# Reading the interface of a minibinder against a prevent-host-death protein

The target was a prevent-host-death family protein from Nocardiopsaceae, or possibly one domain of it: MDALPEAPFSELINKPKATVARLNRTPGHALRLRRRSEADLILIQEEENSTRTAMVNTAMRFLAELMDGDHATRTAAAKAAEKVFPWIRFLPAGDVEAFLDQLAEVLRATEQLNTHAPVLQLVVDWQHTAEIHADPELLAALTRSEDGDFGPVPPPPGYER

The starting design was a helical minibinder of 71 residues: MLEMLKRTIKKLKYFYAEKAGDKLDLDEWDKFLEDLVKEVEAMDIPDDRVSKIMVVNKIVFKVKKYVKDNT

A model of the two together, with the target as the first chain:
Amino acid sequence: MDALPEAPFSELINKPKATVARLNRTPGHALRLRRRSEADLILIQEEENSTRTAMVNTAMRFLAELMDGDHATRTAAAKAAEKVFPWIRFLPAGDVEAFLDQLAEVLRATEQLNTHAPVLQLVVDWQHTAEIHADPELLAALTRSEDGDFGPVPPPPGYER
Amino acid sequence: MLEMLKRTIKKLKYFYAEKAGDKLDLDEWDKFLEDLVKEVEAMDIPDDRVSKIMVVNKIVFKVKKYVKDNT
Repeated sequence: MDALPEAPFSELINKPKATVARLNRTPGHALRLRRRSEADLILIQEEENSTRTAMVNTAMRFLAELMDGDHATRTAAAKAAEKVFPWIRFLPAGDVEAFLDQLAEVLRATEQLNTHAPVLQLVVDWQHTAEIHADPELLAALTRSEDGDFGPVPPPPGYER
Repeated sequence: MLEMLKRTIKKLKYFYAEKAGDKLDLDEWDKFLEDLVKEVEAMDIPDDRVSKIMVVNKIVFKVKKYVKDNT
């Protein structure tokens, strides 16, 4: 349930003190600002955002350490990942390993950034890959050899007459 | 790399023309695919295996979304 309180963007412009007061009274200290023809925005206290970022960074470090653990720990993390990302079951085993390796790498790299958007993008990209593998007709079309993939092959001598 | 991506677009062209061709404006479909080829020609893609997979999948999803949105 993502029932973030909402306000039109114009309320912030027209009644800024009242909008901020409402923000400060709201649990979680955030409002969704609706815009008519553009993406909605979130207005959030800087301190709340910093706290959320710190918690996410801590959780991501914990996950990264699990991913770098011994064989048994890595296997358990992979099983947990299947529950979080159920689409993993459609990936070939080699691609699952590539995803998990990249996830651990991006998690560590984003500790030094002000954003975890690269983690989200990685997950979305691999989910799209899994969706392709879950579509047998599309997958077959993409992996089928084309006429132009083979050079000319001379026919057997008696065959062409 | 570029030739492989163009072949992928060609495979998608025939696959979706067969599945949804009756529901597509074929002139707009051809134009979309031509623009996609130009976009791919402008890409600077690293030559590693994972980067190739990701670009192919991005192309596939662009085409799949186009067909879904226009049928």

Two binder helices met the site in the starting model. Helix 1 lay against target Glu137, Leu138, Ala141 and Leu142, just ahead of the target's proline-rich terminal loop. Helix 3 covered the helical surface from target Asp125 to Ile132 and reached Asp95 and Gln102.

All structures and outcomes were computed rather than measured, with each substitution's effect inferred from the predicted interface. Every variant was built on, and compared with, the baseline, meaning the best design up to that point.

## 1. p.Lys11Trp

The binder with p.Lys11Trp was predicted to roughly match the baseline. On helix 1, Lys11 had contacted target Leu142 and Glu146 and hydrogen-bonded to the Leu142 backbone. Tryptophan instead met target Leu138, Ala141, Phe150 and Val153.

The binder shifted, gaining loop contacts but losing others, including the salt bridge from its Arg49 to target Asp95. Gains and losses may have cancelled, and the substitution was not kept.

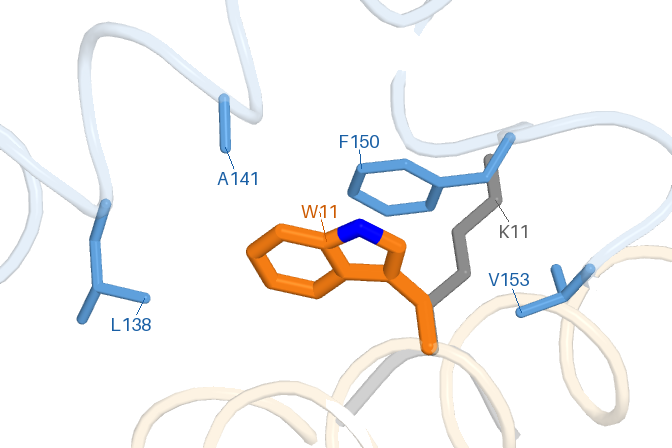
The p.Lys11Trp site with the old binder laid onto the new pose, showing the old side chain in gray, the new in orange, and target Leu138, Ala141, Phe150 and Val153 in blue. Here and below, any dashes link polar atoms that lie close in one sampled model; only those that persist from model to model count as bonds in the text.

## 2. p.Tyr16Val

When p.Tyr16Val was introduced, predicted binding held about steady. Tyr16, on helix 1, had only grazed target Leu138, and valine made no lasting contact. In a shifted pose, binder Lys13 and Tyr14 reached target Tyr159 and Pro155, respectively, while binder Asn57 left target Ile132. The ring at position 16 seemed dispensable, but the baseline stayed unchanged.

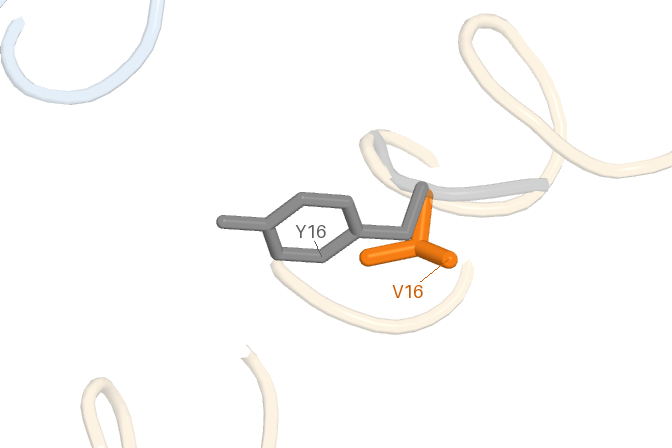
The p.Tyr16Val site, with the old binder laid onto the new pose and no target residue near enough to draw.

## 3. p.Val50Glu

The p.Val50Glu variant's modelled grip on the target was looser than before. Val50, on helix 3, had rested against target Gln102, whereas the variant could not be placed reliably. A carboxylate is costly to shield from water and may have suited this spot poorly. Valine stayed.

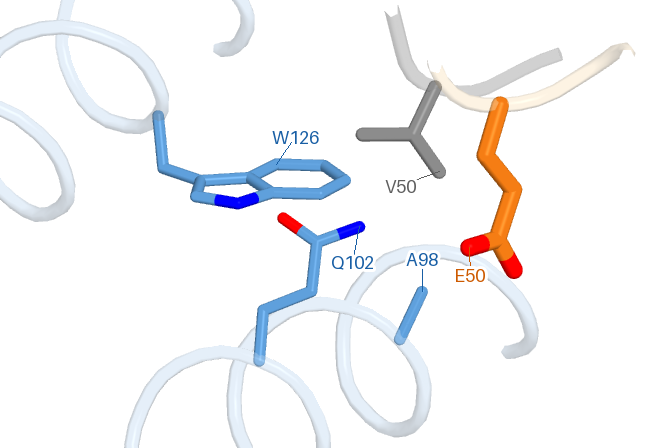
The p.Val50Glu site with target Ala98, Gln102 and Trp126.

## 4. p.Met54Ala

For p.Met54Ala, the model indicated impaired binding. Met54, on helix 3, had lain against target Asp125 and Trp126, and no dependable pose emerged with alanine. Methionine's flexible, sulfur-containing chain fits well against aromatic rings, and a lone methyl group probably could not span the gap. Methionine was retained.

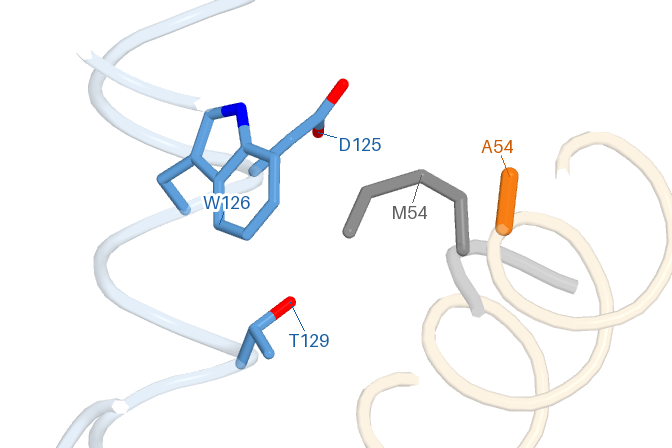
The p.Met54Ala site with target Asp125, Trp126 and Thr129.

## 5. p.Tyr16Arg

The binder with p.Tyr16Arg was predicted to underperform the baseline and was set aside. Its position on the target was uncertain. Since valine had been tolerated, losing tyrosine's faint contact with target Leu138 was an unlikely cause. A long, charged side chain near that nonpolar residue was the more plausible problem.

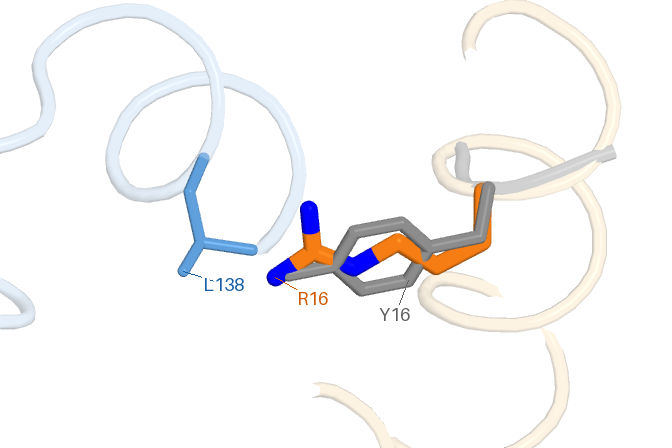
The p.Tyr16Arg variant laid onto the earlier design's pose, with target Leu138.

## 6. p.Leu12Phe

With p.Leu12Phe introduced, computed binding declined. Leu12, on helix 1, had nestled against target Leu142, but the variant had no well-defined pose. Phenylalanine is also hydrophobic, so its larger, rigid ring may simply have been the wrong shape for the space. Leucine remained.

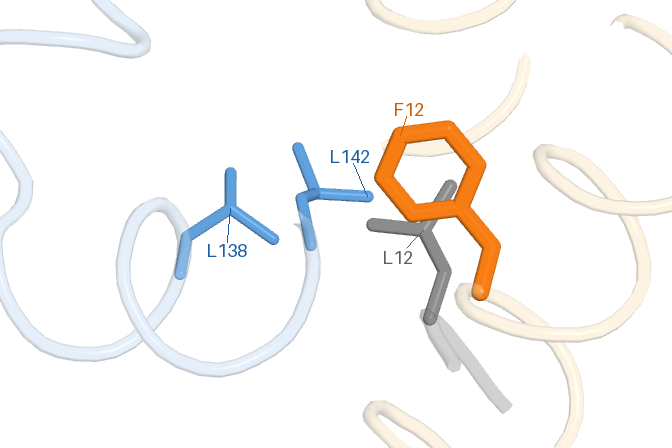
The p.Leu12Phe site with target Leu138 and Leu142.

## 7. p.Phe61Met

The p.Phe61Met variant's predicted grip was tighter than before. On helix 3, Phe61 had contacted target His128. Methionine kept that contact and added target Ile132 as the pose adjusted, suggesting that a flexible chain followed this surface better than a flat ring. This variant became the baseline.

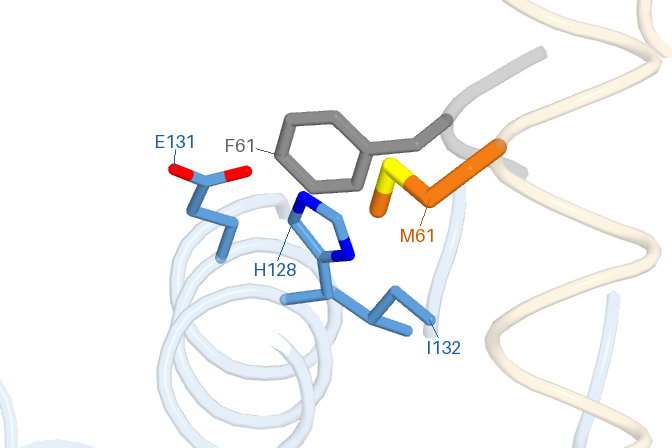
The p.Phe61Met site with target His128, Glu131 and Ile132.

## 8. p.Leu5Phe and p.Lys11Ile

For p.Leu5Phe with p.Lys11Ile, both on helix 1, the model indicated improved binding. Position 5 had no consistent target contact before or after. In the baseline, Lys11 had touched target Leu142 and hydrogen-bonded to the backbone of Leu142 and Arg144. Isoleucine traded those bonds for nonpolar contact with target Ala141, Leu142 and Val153. Binder Met4 and Arg7 also gained contact with target Asp149, and Arg7 bonded to the target Gly151 backbone.

Isoleucine plausibly bridged the target's helix and loop, although neither substitution was tested alone. Both were carried forward.

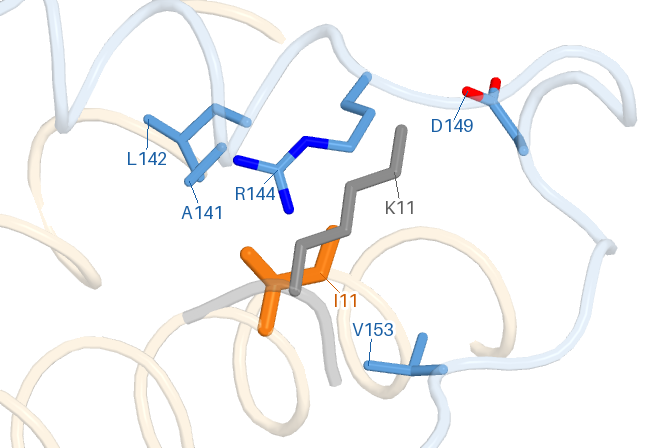
The p.Lys11Ile site with target Ala141, Leu142, Arg144, Asp149 and Val153.

## 9. p.Arg7Leu and p.Val50Leu

The binder with p.Arg7Leu and p.Val50Leu was predicted to fall far short of the baseline. Arg7, on helix 1, had hydrogen-bonded to target Ser145 and the backbone of Gly148 and Gly151 while lying along Asp149, Phe150 and Val153. Binder Val50 had only brushed target Ala98, Gln102 and Trp126.

The variant gave no trustworthy pose and was dropped. Leucine's side chain cannot donate arginine's hydrogen bonds, a likely cost, but added bulk at position 50 could also have contributed.

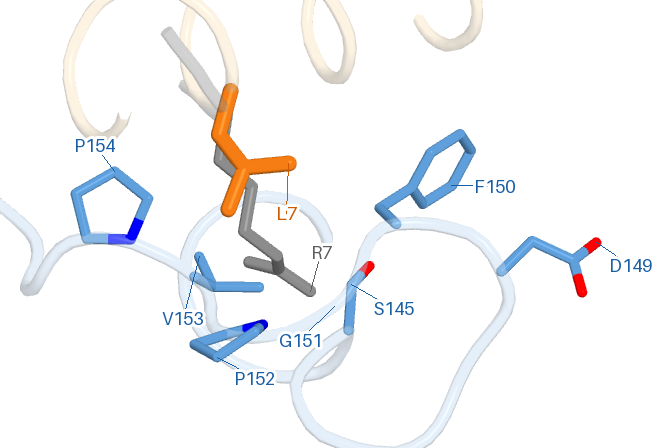
The p.Arg7Leu site with target Ser145 and Asp149 through Pro154.

## 10. p.Arg7Ser and p.Val50Ser

When p.Arg7Ser and p.Val50Ser were introduced, predicted binding declined sharply, and the binder's placement became unclear. Serine can form hydrogen bonds but was probably too short to replace Arg7 along the target loop. It also removed nonpolar surface at binder position 50, so the blame could not be divided. Neither substitution was kept.

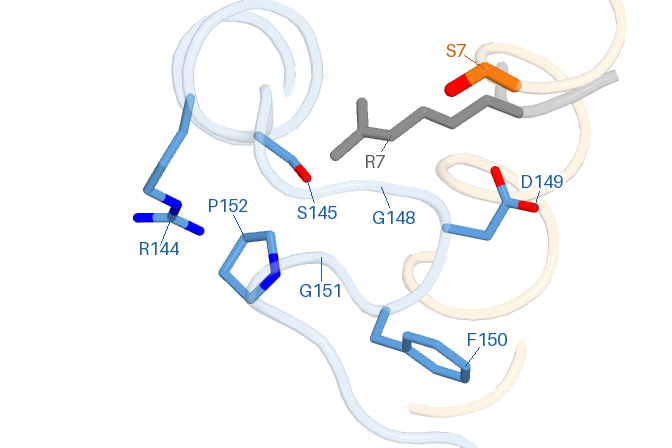
The p.Arg7Ser site with target Arg144, Ser145 and Gly148 through Pro152.

## 11. p.Val50Glu

Built on the updated baseline, the p.Val50Glu variant had a far looser modelled grip and again lacked a reliable pose. Although Val50 had merely skimmed target Ala98, Gln102 and Trp126, glutamate had now fared poorly in two backgrounds. Even a lightly contacting position could apparently be too sheltered for a negative charge. Valine stayed.

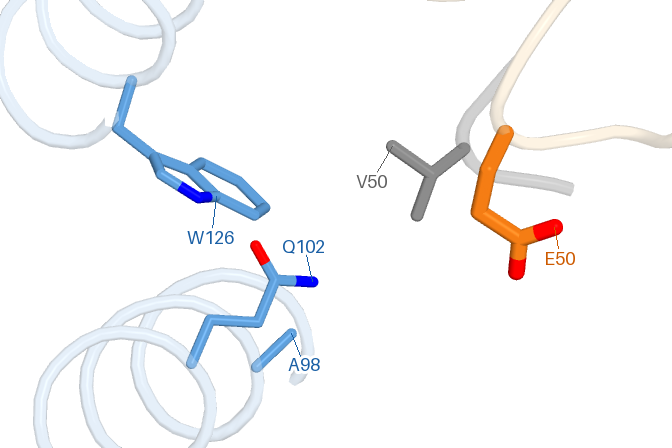
The p.Val50Glu site beside target Ala98, Gln102 and Trp126.

## 12. p.Tyr16Ala and p.Lys19Gln

For p.Tyr16Ala with p.Lys19Gln, the model indicated severely impaired binding, with no settled pose. On helix 1, Tyr16 had lightly touched target Leu138, and Lys19 had formed a salt bridge with target Glu137. Neutral glutamine could not preserve that charge pair, which may explain the loss, though alanine might also have been too small where valine had sufficed. The pair was discarded.

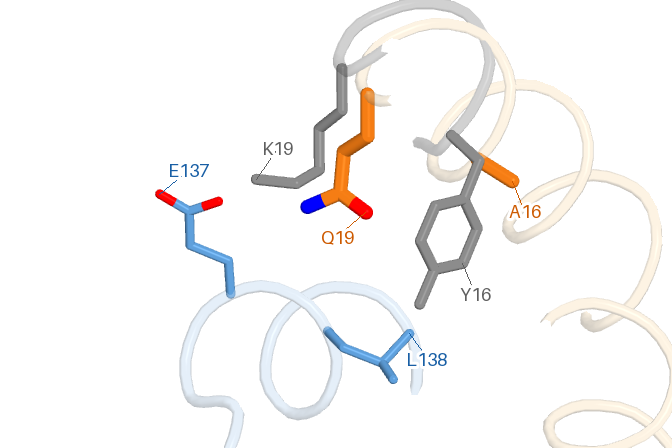
The p.Tyr16Ala and p.Lys19Gln sites with target Glu137 and Leu138.

## 13. p.Tyr14Trp

The binder with p.Tyr14Trp was predicted to underperform the baseline. Tyr14, on helix 1, had spread across target Val153, Pro154, Pro155, Pro156 and Tyr159, whereas tryptophan retained only Pro155. Binder Met4, Lys10 and Asn57 also lost interactions with target Asp149, Val153 and Asp125, respectively. Aromatic rings often stack well on prolines, but the larger ring apparently fitted this loop less well. Tyrosine was kept.

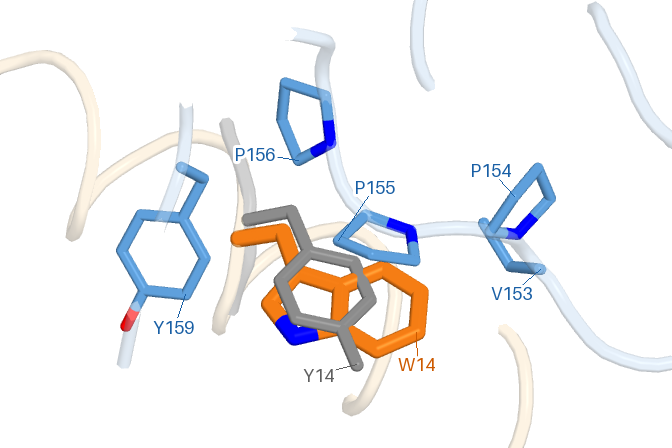
The p.Tyr14Trp site with target Val153 through Pro156 and Tyr159.

## 14. p.Tyr14Val

When p.Tyr14Val was introduced, computed binding declined. Valine held none of tyrosine's loop contacts, and binder Met4, Arg7 and Lys10 lost interactions with target Asp149, Gly151 and Val153, respectively. With both a larger and a smaller replacement disfavored, tyrosine appeared well sized to hold the loop against helix 1, and it remained.

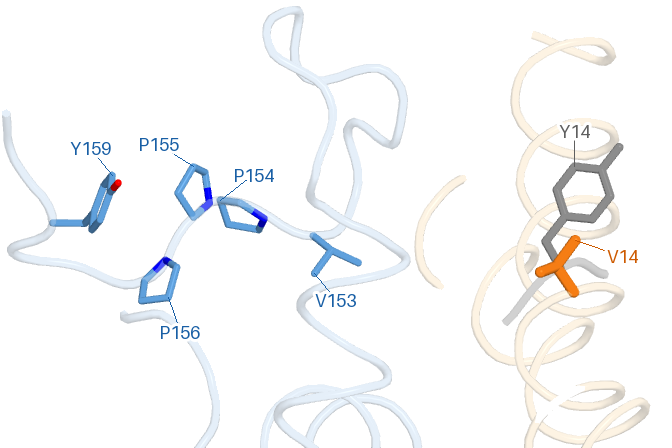
The p.Tyr14Val site with target Val153 through Pro156 and Tyr159.

## 15. p.Leu12Lys

The p.Leu12Lys variant's predicted grip was much looser than before. Leu12 had sat against target Leu142, and with lysine the model found no convincing arrangement. Burying a charge there was probably costly. Together with the phenylalanine result, this suggested that both shape and hydrophobicity mattered. The baseline was unchanged.

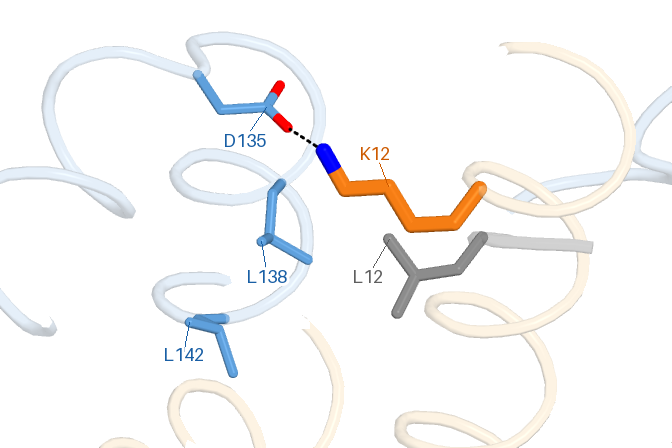
The p.Leu12Lys site with target Asp135, Leu138 and Leu142.

## 16. p.Asn57Leu

For p.Asn57Leu, the model indicated greatly impaired binding. Asn57, on helix 3, had leaned on target Thr129 and hydrogen-bonded both to it and to the Asp125 backbone. The variant's pose was unresolved, but leucine, similar in size yet nonpolar, may have covered those polar groups without offering them a partner. It was rejected.

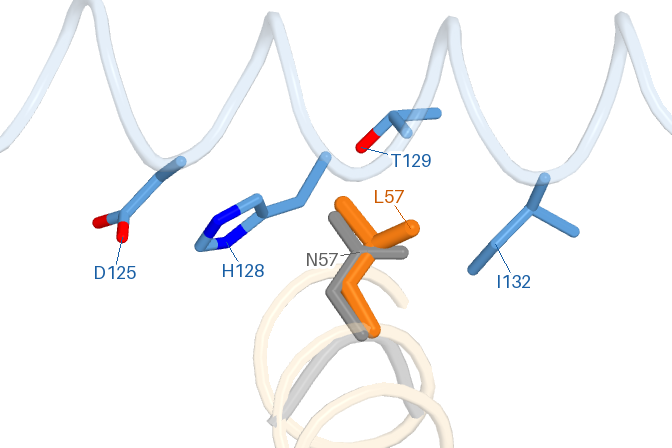
The p.Asn57Leu variant laid onto the earlier design's pose, with target Asp125, His128, Thr129 and Ile132.

## 17. p.Asn57Thr

The binder with p.Asn57Thr was predicted to outbind the baseline. Threonine gave up the bond to the target Asp125 backbone, kept the one to Thr129, and fitted against His128, Thr129 and Ile132. Its hydroxyl seemed to supply the polar partner that leucine lacked, while its methyl group offered nonpolar surface. This variant became the baseline.

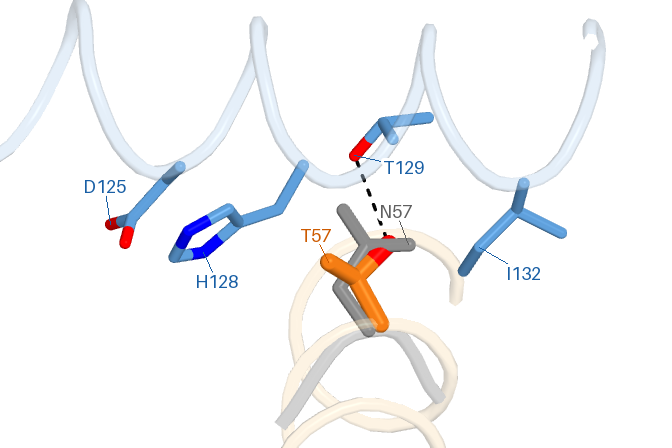
The p.Asn57Thr site with target Asp125, His128, Thr129 and Ile132.

## 18. p.Met4Gln

When p.Met4Gln was introduced, predicted binding held roughly steady. Near the start of helix 1, Met4 had made only glancing contact with target Phe150, and glutamine lay more fully against it. The closer contact brought no clear benefit, for reasons the structure did not reveal, and methionine stayed.

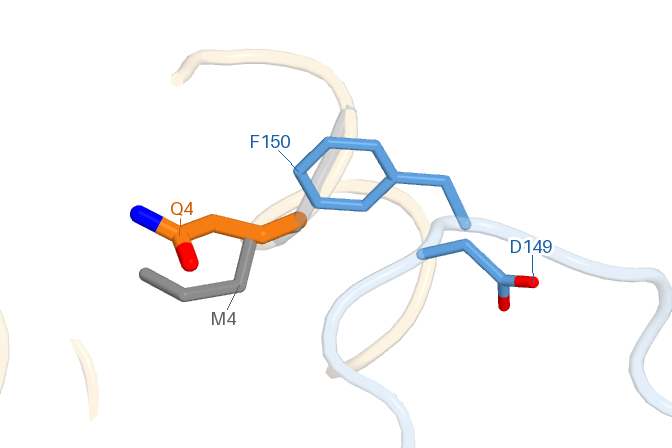
The p.Met4Gln site with target Asp149 and Phe150.

## The final design

The best design combined p.Leu5Phe, p.Lys11Ile, p.Asn57Thr and p.Phe61Met. It had a confidently modelled interface and ranked far above the start in predicted binding.

Its sequence was: MLEMFKRTIKILKYFYAEKAGDKLDLDEWDKFLEDLVKEVEAMDIPDDRVSKIMVVTKIVMKVKKYVKDNT

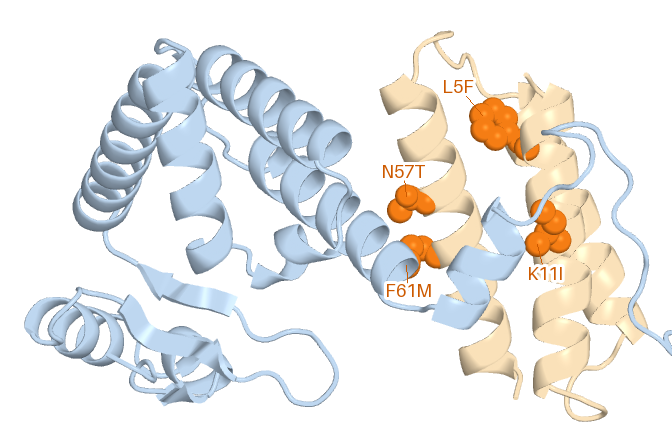
The whole final complex, with the target pale blue, the binder pale orange and the side chains that differ from the start as orange spheres.

## What this target wants from a binder

On binder helix 1, the predictions favored aliphatic side chains, Ile11 and Leu12, against the nonpolar patch around target Leu142, and a tyrosine at position 14 against the proline-rich loop. They also favored a long hydrogen-bond donor, Arg7, for the loop backbone and a positive Lys19 opposite target Glu137. Support for Arg7, Ile11 and Lys19 came from contacts and paired substitutions, so their individual contributions remained uncertain.

On helix 3, the predictions favored a small nonpolar Val50, flexible methionines at positions 54 and 61 beside target Trp126 and His128, and a compact Thr57 that both touched and hydrogen-bonded to target Thr129. In the final model, salt bridges also joined binder Arg49 to target Asp95, and binder Asp27 and Asp30 on helix 2 to target Arg161, although no variant tested those positions.

The predictions argued against lysine or a bulky ring at binder position 12, arginine at 16 and glutamate at 50. They likewise disfavored enlarging or shrinking Tyr14, truncating Met54, and removing the hydrogen-bonding group at position 57.